# Side-chain replacements in a nanobody against Methanocella CheD

The target is the probable chemoreceptor glutamine deamidase CheD from Methanocella.

Target sequence: MGDIAVARNAGILTIIGLGSCVGVALYYPKGRIGGLAHIMLPDSSRSRPGTVMEKYADVGLPTMVDRMKKLGADPIGMTARLVGGASMFKGPAGNGTGVFNIGESNVAACRNCLKAQKIRIAGEEVLGNKGRTMRFDLATGKIVVRYVDGVTLEL

Starting nanobody, numbered sequentially rather than by an antibody scheme: QVQLQESGGGSVQPGGSLTLSCAASGYTSSIRAMGWFRQAPGKENEGVAAIVVEFRYPTYADSVKGRFTISRDNAKDTVYLRMNSLKPEDTAIYYCASLLYDPRTLLYYNYWGQGTQVTVSS

Co-folded model of the target and the binder:
């Protein structure tokens, strides 16, 4: 299971309700091979026994790349798009929401993992303070981001 | 709705220890994170520590790392802040806070406790 989906040719991959989590879409257009990972935590070094390791950026992203390679994708030909990493917590008057906002850490960890895999980031819709839904169409490689207020954009 | 009740505040000498607790009640199954803010006299609110509930993943402000430990009792919807090596600058009202996610509405909600005073002085 985990929140990694990998498929080819056709289909819509979706993550609903991205807050501080980061959706990472990888696309290999030559074979229409795509993956979508739902990254919830940045760093598995603090993981506890029995946790779902694929939710950590440093485990989930390499896992998704490996699954796409098994379908014939080449990391050199992949591009990545990131959505999410928002701060969903509004503190009392003043600043200081950072301890509740893992989103920045998630975005940074995803960027670092993709750089280590030599995968180019072709677009981001990250950070901010609003929840998002991410839809990834494998036939076209298009990603649509939808905010909870109904605003949409193509990434 | 979620209600948060802090306890464990009080007065202590520098170098001393206190443990705060925050009990959550109501629709607690939707809680995604819990943690603590503090407000010292004349200062803005400062995030202290939080824990991502599902993974028990802690985060800390730099000012408290190594001295404070946040933990959660899985069965009781209660979060604890163990504060060691307390300093006068830790004097503040400490507020429990929670972040909830409702998957039906796709909305996040924030809930706050009433606060508990921690005073560190000799």
């Amino acid at each position: 299971m985990g929140d990694i989906a990998v498929a080819r040719n056709a289909g819509i991959l979706t993550i609903i309700g991205l807050g501080s989590c980061v959706g990472v879409a990888l696309y290999y257009p030559k074979g229409r091979i795509g993956g979508l990972a739902h990254i919830m935590l940045p760093d598995s070094s603090r993981s506890r026994p029995g946790t779902v390791m694929e939710k950590y950026a440093d485990v989930g992203l390499p896992t998704m790349v490996d699954r796409m390679k098994k379908l014939g994708a080449d990391p050199i030909g992949m591009t990545a798009r990131l959505v999410g990493g928002a701060s969903m917590f509004k503190g009392p008057a003043g600043n200081g929401t950072g301890v509740f906002n893992i989103g920045e850490s998630n975005v940074a960890a995803c960027r670092n993992c993709l750089k280590a895999q030599k995968i180019r980031i072709a677009g981001e819709e990250v950070l901010g303070n609003k929840g998002r839904t991410m839809r990834f169409d494998l036939a076209t490689g298009k990603i649509v981001v939808r905010y909870v207020d109904g605003v949409t954009l193509e990434l | 709705q979620v209600q948060l009740q802090e306890s464990g505040g009080g007065s202590v000498q520098p170098g001393g220890s206190l443990t705060l607790s925050c009990a959550a009640s109501g629709y607690t199954s939707s809680i995604r994170a819990m943690g603590w803010f503090r407000q010292a006299p004349g200062k803005e609110n400062e995030g202290v520590a939080a824990i991502v509930v599902e993974f028990r993943y802690p985060t800390y402000a730099d000012s408290v790392k190594g001295r404070f430990t946040i933990s959660r009792d899985n069965a009781k919807d209660t979060v604890y802040l163990r504060m060691n090596s307390l300093k006068p600058e830790d004097t503040a009202i400490y507020y429990c806070a929670s972040l909830l996610y409702d998957p039906r509405t796709l909305l996040y909600y924030n809930y706050w406790g009433q606060g508990t005073q921690v005073t560190v002085s000799s």

All structures and binding effects described here are computed, and none is measured.

## Y57R and L107V

This mutant is predicted to bind far more loosely than the starting design. Binder Y57, in CDR2, lies against target L41, P42, R46 and I102, while L107 in CDR3 touches target V148. The mutant has no reliable pose. Arginine brings positive charge near target R46 and valine shortens the reach toward V148, so either could be responsible.

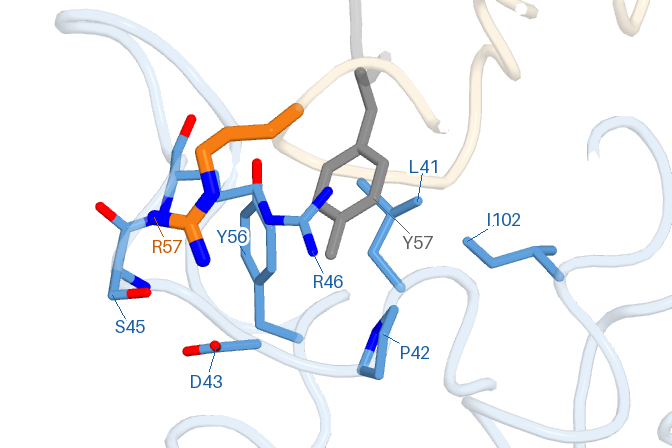
Y57R overlaid on the earlier pose near target L41, P42, R46 and I102, with the old side chain gray, the new one orange and target residues blue. These views use one predicted model apiece and draw its polar contacts as dashes; only those that persist from model to model count as bonds in the text.

## F55L

Under F55L, predicted binding is worse. The CDR2 phenylalanine touches target M40, L41 and K55, whereas leucine keeps only L41 and the pose shifts. The smaller side chain probably covers too little of this patch.

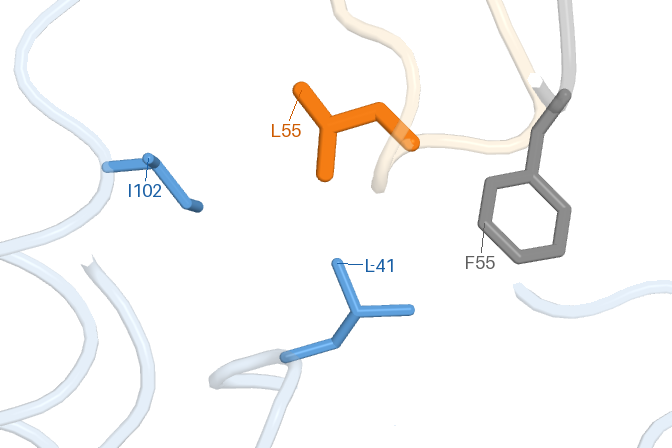
F55L near target L41 and I102, with the old binder overlaid on the new pose.

## G35P and Y57S

With this pair, modelled binding deteriorates sharply, and no dependable pose emerges. Binder G35 in CDR1 only grazes target F100, but proline could strain the backbone there. Serine removes the ring that rests on target L41, P42, R46 and I102. The two effects cannot be separated.

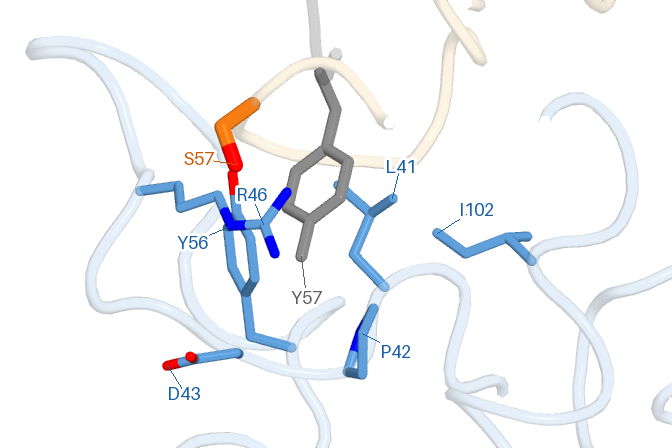
Y57S overlaid on the earlier pose near target L41, P42, R46 and I102.

## P58N and Y108H

These replacements probably leave the binder holding the target less tightly in the model. In CDR2, N58 keeps the backbone hydrogen bond that proline makes to target R46. In CDR3, Y108 contacts target G19 and M88 and hydrogen-bonds to the backbone of G17 and G19, while histidine retains only M88. Binder Y101 gains hydrogen bonds to target G17 and L18, evidently without compensating. The smaller ring or the loss of proline's rigidity may explain the decline.

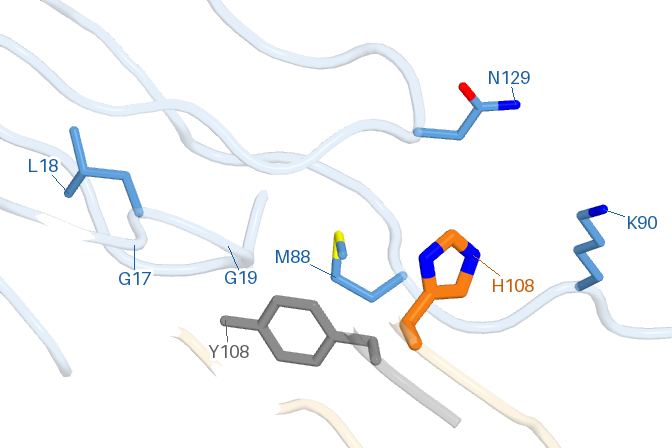
Y108H near target G17, L18, G19 and M88.

## R56I

This mutant is expected to bind far more loosely than the best design so far, still the starting sequence. Binder R56 in CDR2 rests against target R48 despite their like charges. Isoleucine removes that repulsion, yet yields no credible pose. Arginine's long, flexible side chain may suit this polar loop better than a branched hydrophobic one.

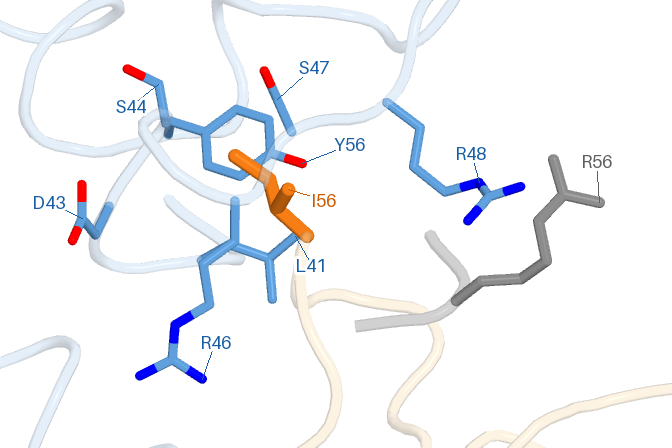
R56I overlaid on the earlier pose near target D43, R46 and R48.

## Y57M and Y108Q

Under this pair, computed binding is much worse and the pose is uncertain. The binder gives up both the ring against target L41 and P42 and the ring against G19 and M88. Flexible side chains may be poor substitutes for these flat surfaces, though neither replacement is tested alone.

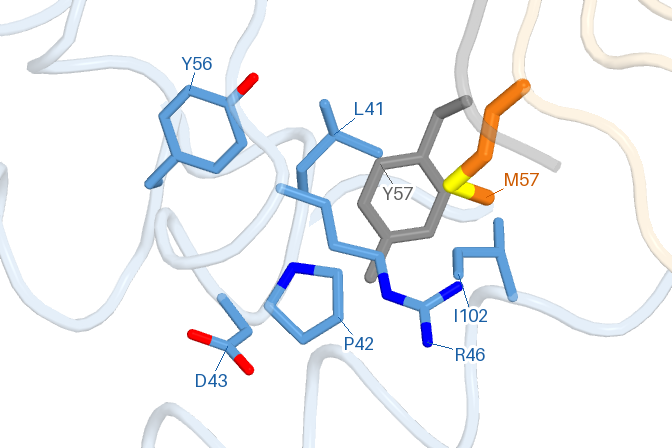
Y57M near target L41, P42, R46 and I102.

## M34Y

With M34Y, predicted binding deteriorates greatly, leaving no trustworthy pose. Binder M34 in CDR1 has only marginal contact with target F100, so the contacts explain little. This position usually points into the nanobody core, where tyrosine may not fit.

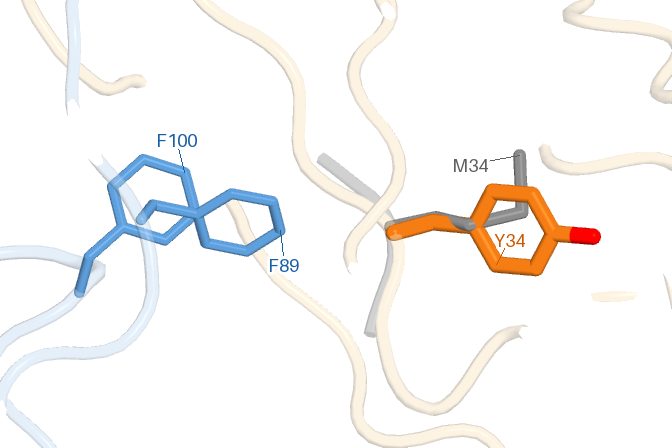
M34Y near target F89 and F100.

## Y108W

In the model, Y108W probably leaves the binder holding the target far more tightly. Tryptophan keeps the packing on target G19 and M88 but loses tyrosine's hydrogen bonds to G17 and G19. Elsewhere, binder A33 moves its contact from target F100 to F89, and framework F37 gains K90. Since glycine leaves the target backbone exposed, a broad ring may be worth more here than those hydrogen bonds, which also fits the histidine and glutamine mutants. This becomes the best design so far.

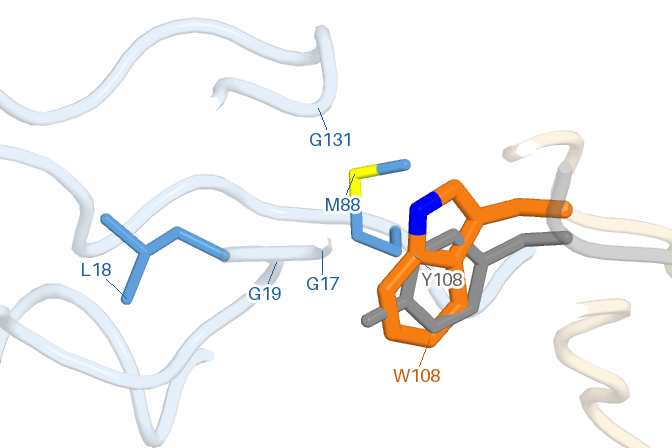
Y108W near target G17, L18, G19 and M88.

## F55Y and S98D

This mutant is predicted to be far looser than the W108 design. Binder F55 touches target M40, L41, T51 and K55, while tyrosine contacts L41 and R46 in a shifted pose. Position 98 in CDR3 only brushes target F89 as either serine or aspartate. The visible change is mainly at 55, although a poorly accommodated charge at 98 could contribute.

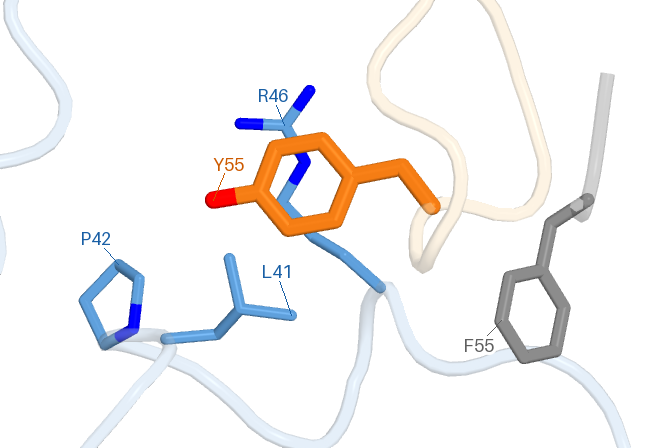
F55Y near target L41, P42 and R46, with the old binder overlaid on the new pose.

## G35A and L99Y

Under these replacements, modelled binding is far worse. Binder A35 now packs against target F89, which glycine scarcely reaches, and Y99 in CDR3 keeps leucine's contacts with M88 and F89. However, binder A33 loses F89, and F37 loses K90 and G91. Added bulk from either replacement may displace this target loop.

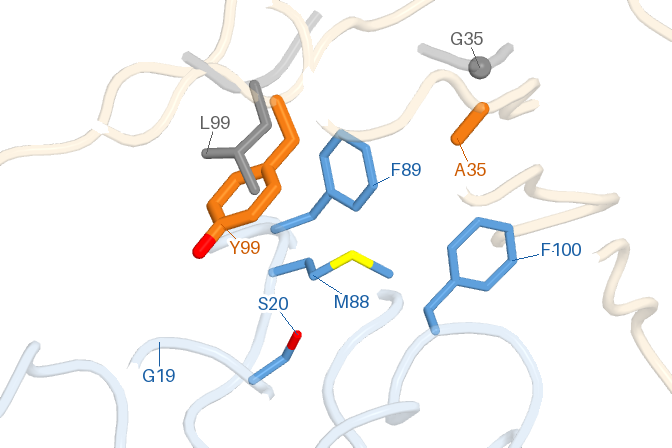
L99Y and G35A near target M88, F89 and F100.

## M34Y and N110Y

Here, predicted binding deteriorates steeply versus the best design so far, with no reliable pose. Binder M34 just grazes target F89, while N110 in CDR3 touches K90 and hydrogen-bonds to the backbone of M88 and K90. Tyrosine is unlikely to reproduce those bonds, but M34Y is damaging alone in the starting design, so the cost of N110Y is unknown.

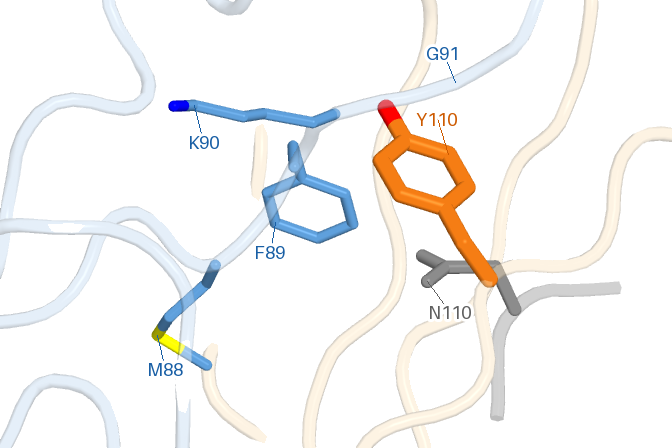
N110Y near target M88, F89, K90 and G91.

## F55Y

On its own, F55Y probably leaves the modelled binder holding much less tightly. Tyrosine again gives up target M40, T51 and K55, keeping L41 and adding R46 and a backbone hydrogen bond to R48 as the pose shifts. The large loss therefore does not require S98D. The patch seems to fit phenylalanine closely, accommodating an added hydroxyl poorly.

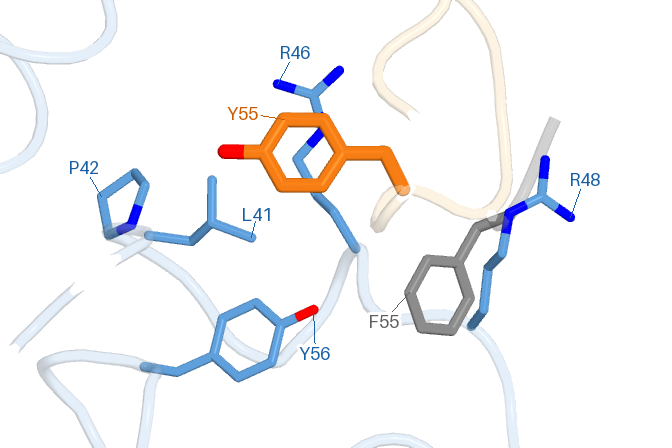
F55Y near target L41, R46 and R48, with the old binder overlaid on the new pose.

## T59Y and L106V

This mutant is expected to bind more tightly than the best design so far. In CDR2, T59 hardly reaches target F100 and I102, whereas tyrosine packs against I102. In CDR3, valine preserves leucine's contact with target I16. Binder P58 also gains packing on target R46. Better coverage of hydrophobic I102 is a plausible cause, but neither replacement is isolated. Both are carried forward.

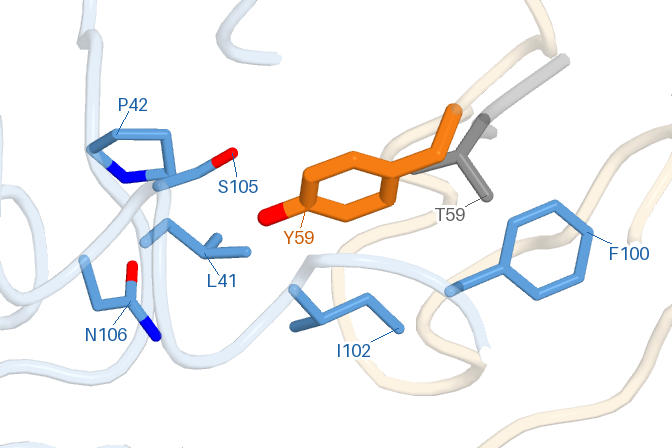
T59Y near target L41, F100 and I102.

## F55L and S98Y

Under this pair, computed binding is much worse, and no convincing pose is found. Leucine removes the ring that now spans target M40, L41, T51, K55 and Y56. Tyrosine adds bulk at binder position 98, where serine only skims target F89. F55L alone costs less in the starting design, so S98Y may add to the damage, although the backgrounds differ.

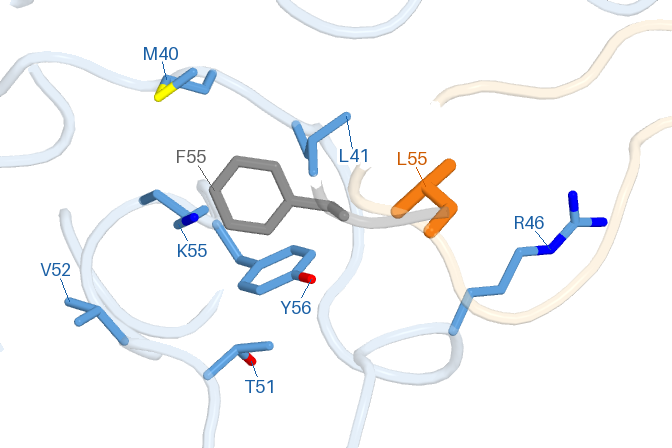
F55L near target M40, L41, T51, K55 and Y56.

## E54D and V106L

With these replacements, predicted binding deteriorates markedly and the pose becomes unreliable. Binder E54 in CDR2 makes only glancing contact with target M40, and V106 rests on I16. The contacts do not explain so large a loss. Because leucine at 106 is compatible with earlier poses, suspicion falls on aspartate, which might alter the loop that presents binder F55.

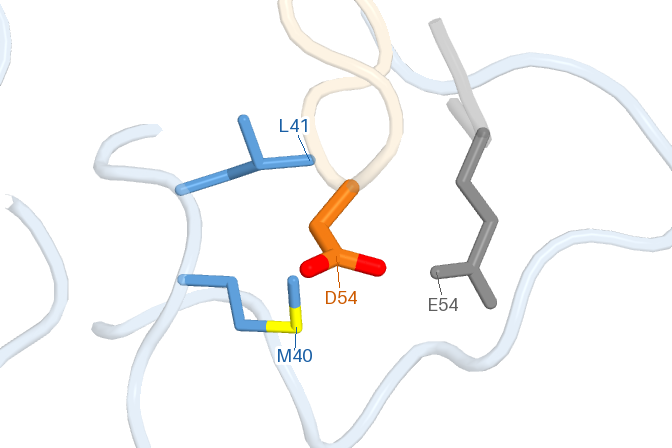
E54D overlaid on the earlier pose near target M40 and L41.

## A33Q

A33Q probably leaves the binder holding the target more tightly in the model. This CDR1 position touches target F89 as either alanine or glutamine. Binder Y59 gains target F100, while F37 loses P92 and G98. The longer side chain may fill space beside F89, though the contacts give no clear explanation. The replacement is kept.

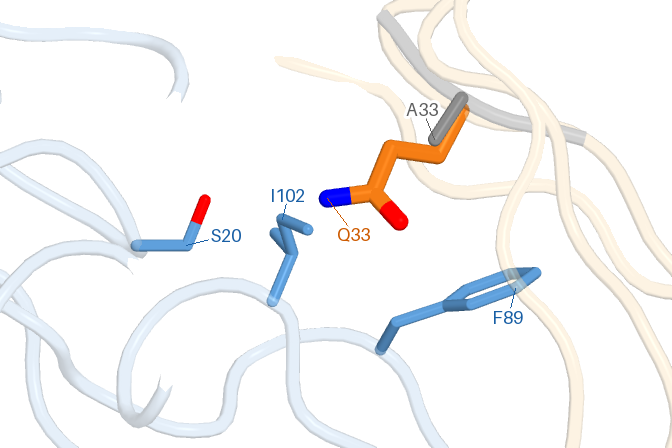
A33Q near target S20, F89 and I102.

## What the target wants from a binder

The best design overall carries A33Q, T59Y, L106V and Y108W. It has a confidently modelled interface and is predicted to bind far better than the start.

Final sequence: QVQLQESGGGSVQPGGSLTLSCAASGYTSSIRQMGWFRQAPGKENEGVAAIVVEFRYPYYADSVKGRFTISRDNAKDTVYLRMNSLKPEDTAIYYCASLLYDPRTVLWYNYWGQGTQVTVSS

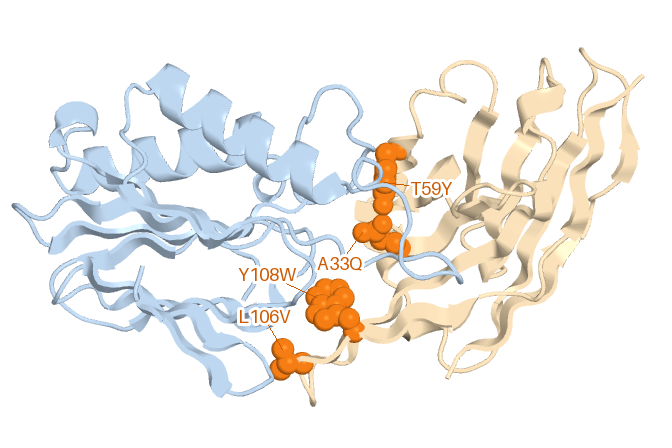
The final complex, with the target pale blue, the binder pale orange and side chains that differ from the start shown as orange spheres.

The predictions favor broad aromatic contact at two sites. In CDR3, tryptophan at 108 covers target G19 and M88, with nearby V106 and L107 on I16 and V148. In CDR2, phenylalanine at 55 covers target M40, L41, T51, K55 and Y56, and Y57 lies on L41, P42 and R46. They also favor keeping R56 beside target R48, despite its charge. Y59 on target F100 and I102 is supported only together with V106.

The target loop from M88 to P92 carries much of the remaining interface. Binder Q33, F37, A50, A97 and L99 surround F89, while N110 and framework W112 hydrogen-bond to the loop's backbone. Of these, only glutamine at 33 is shown to help in the model by a single replacement.

The predictions argue against leucine or tyrosine at binder position 55, isoleucine at 56 and tyrosine at 34. With less certainty, because the evidence comes from paired replacements, they also disfavor removing the ring at 57, shrinking 108, shortening E54, or enlarging 35, 98, 99 or 110.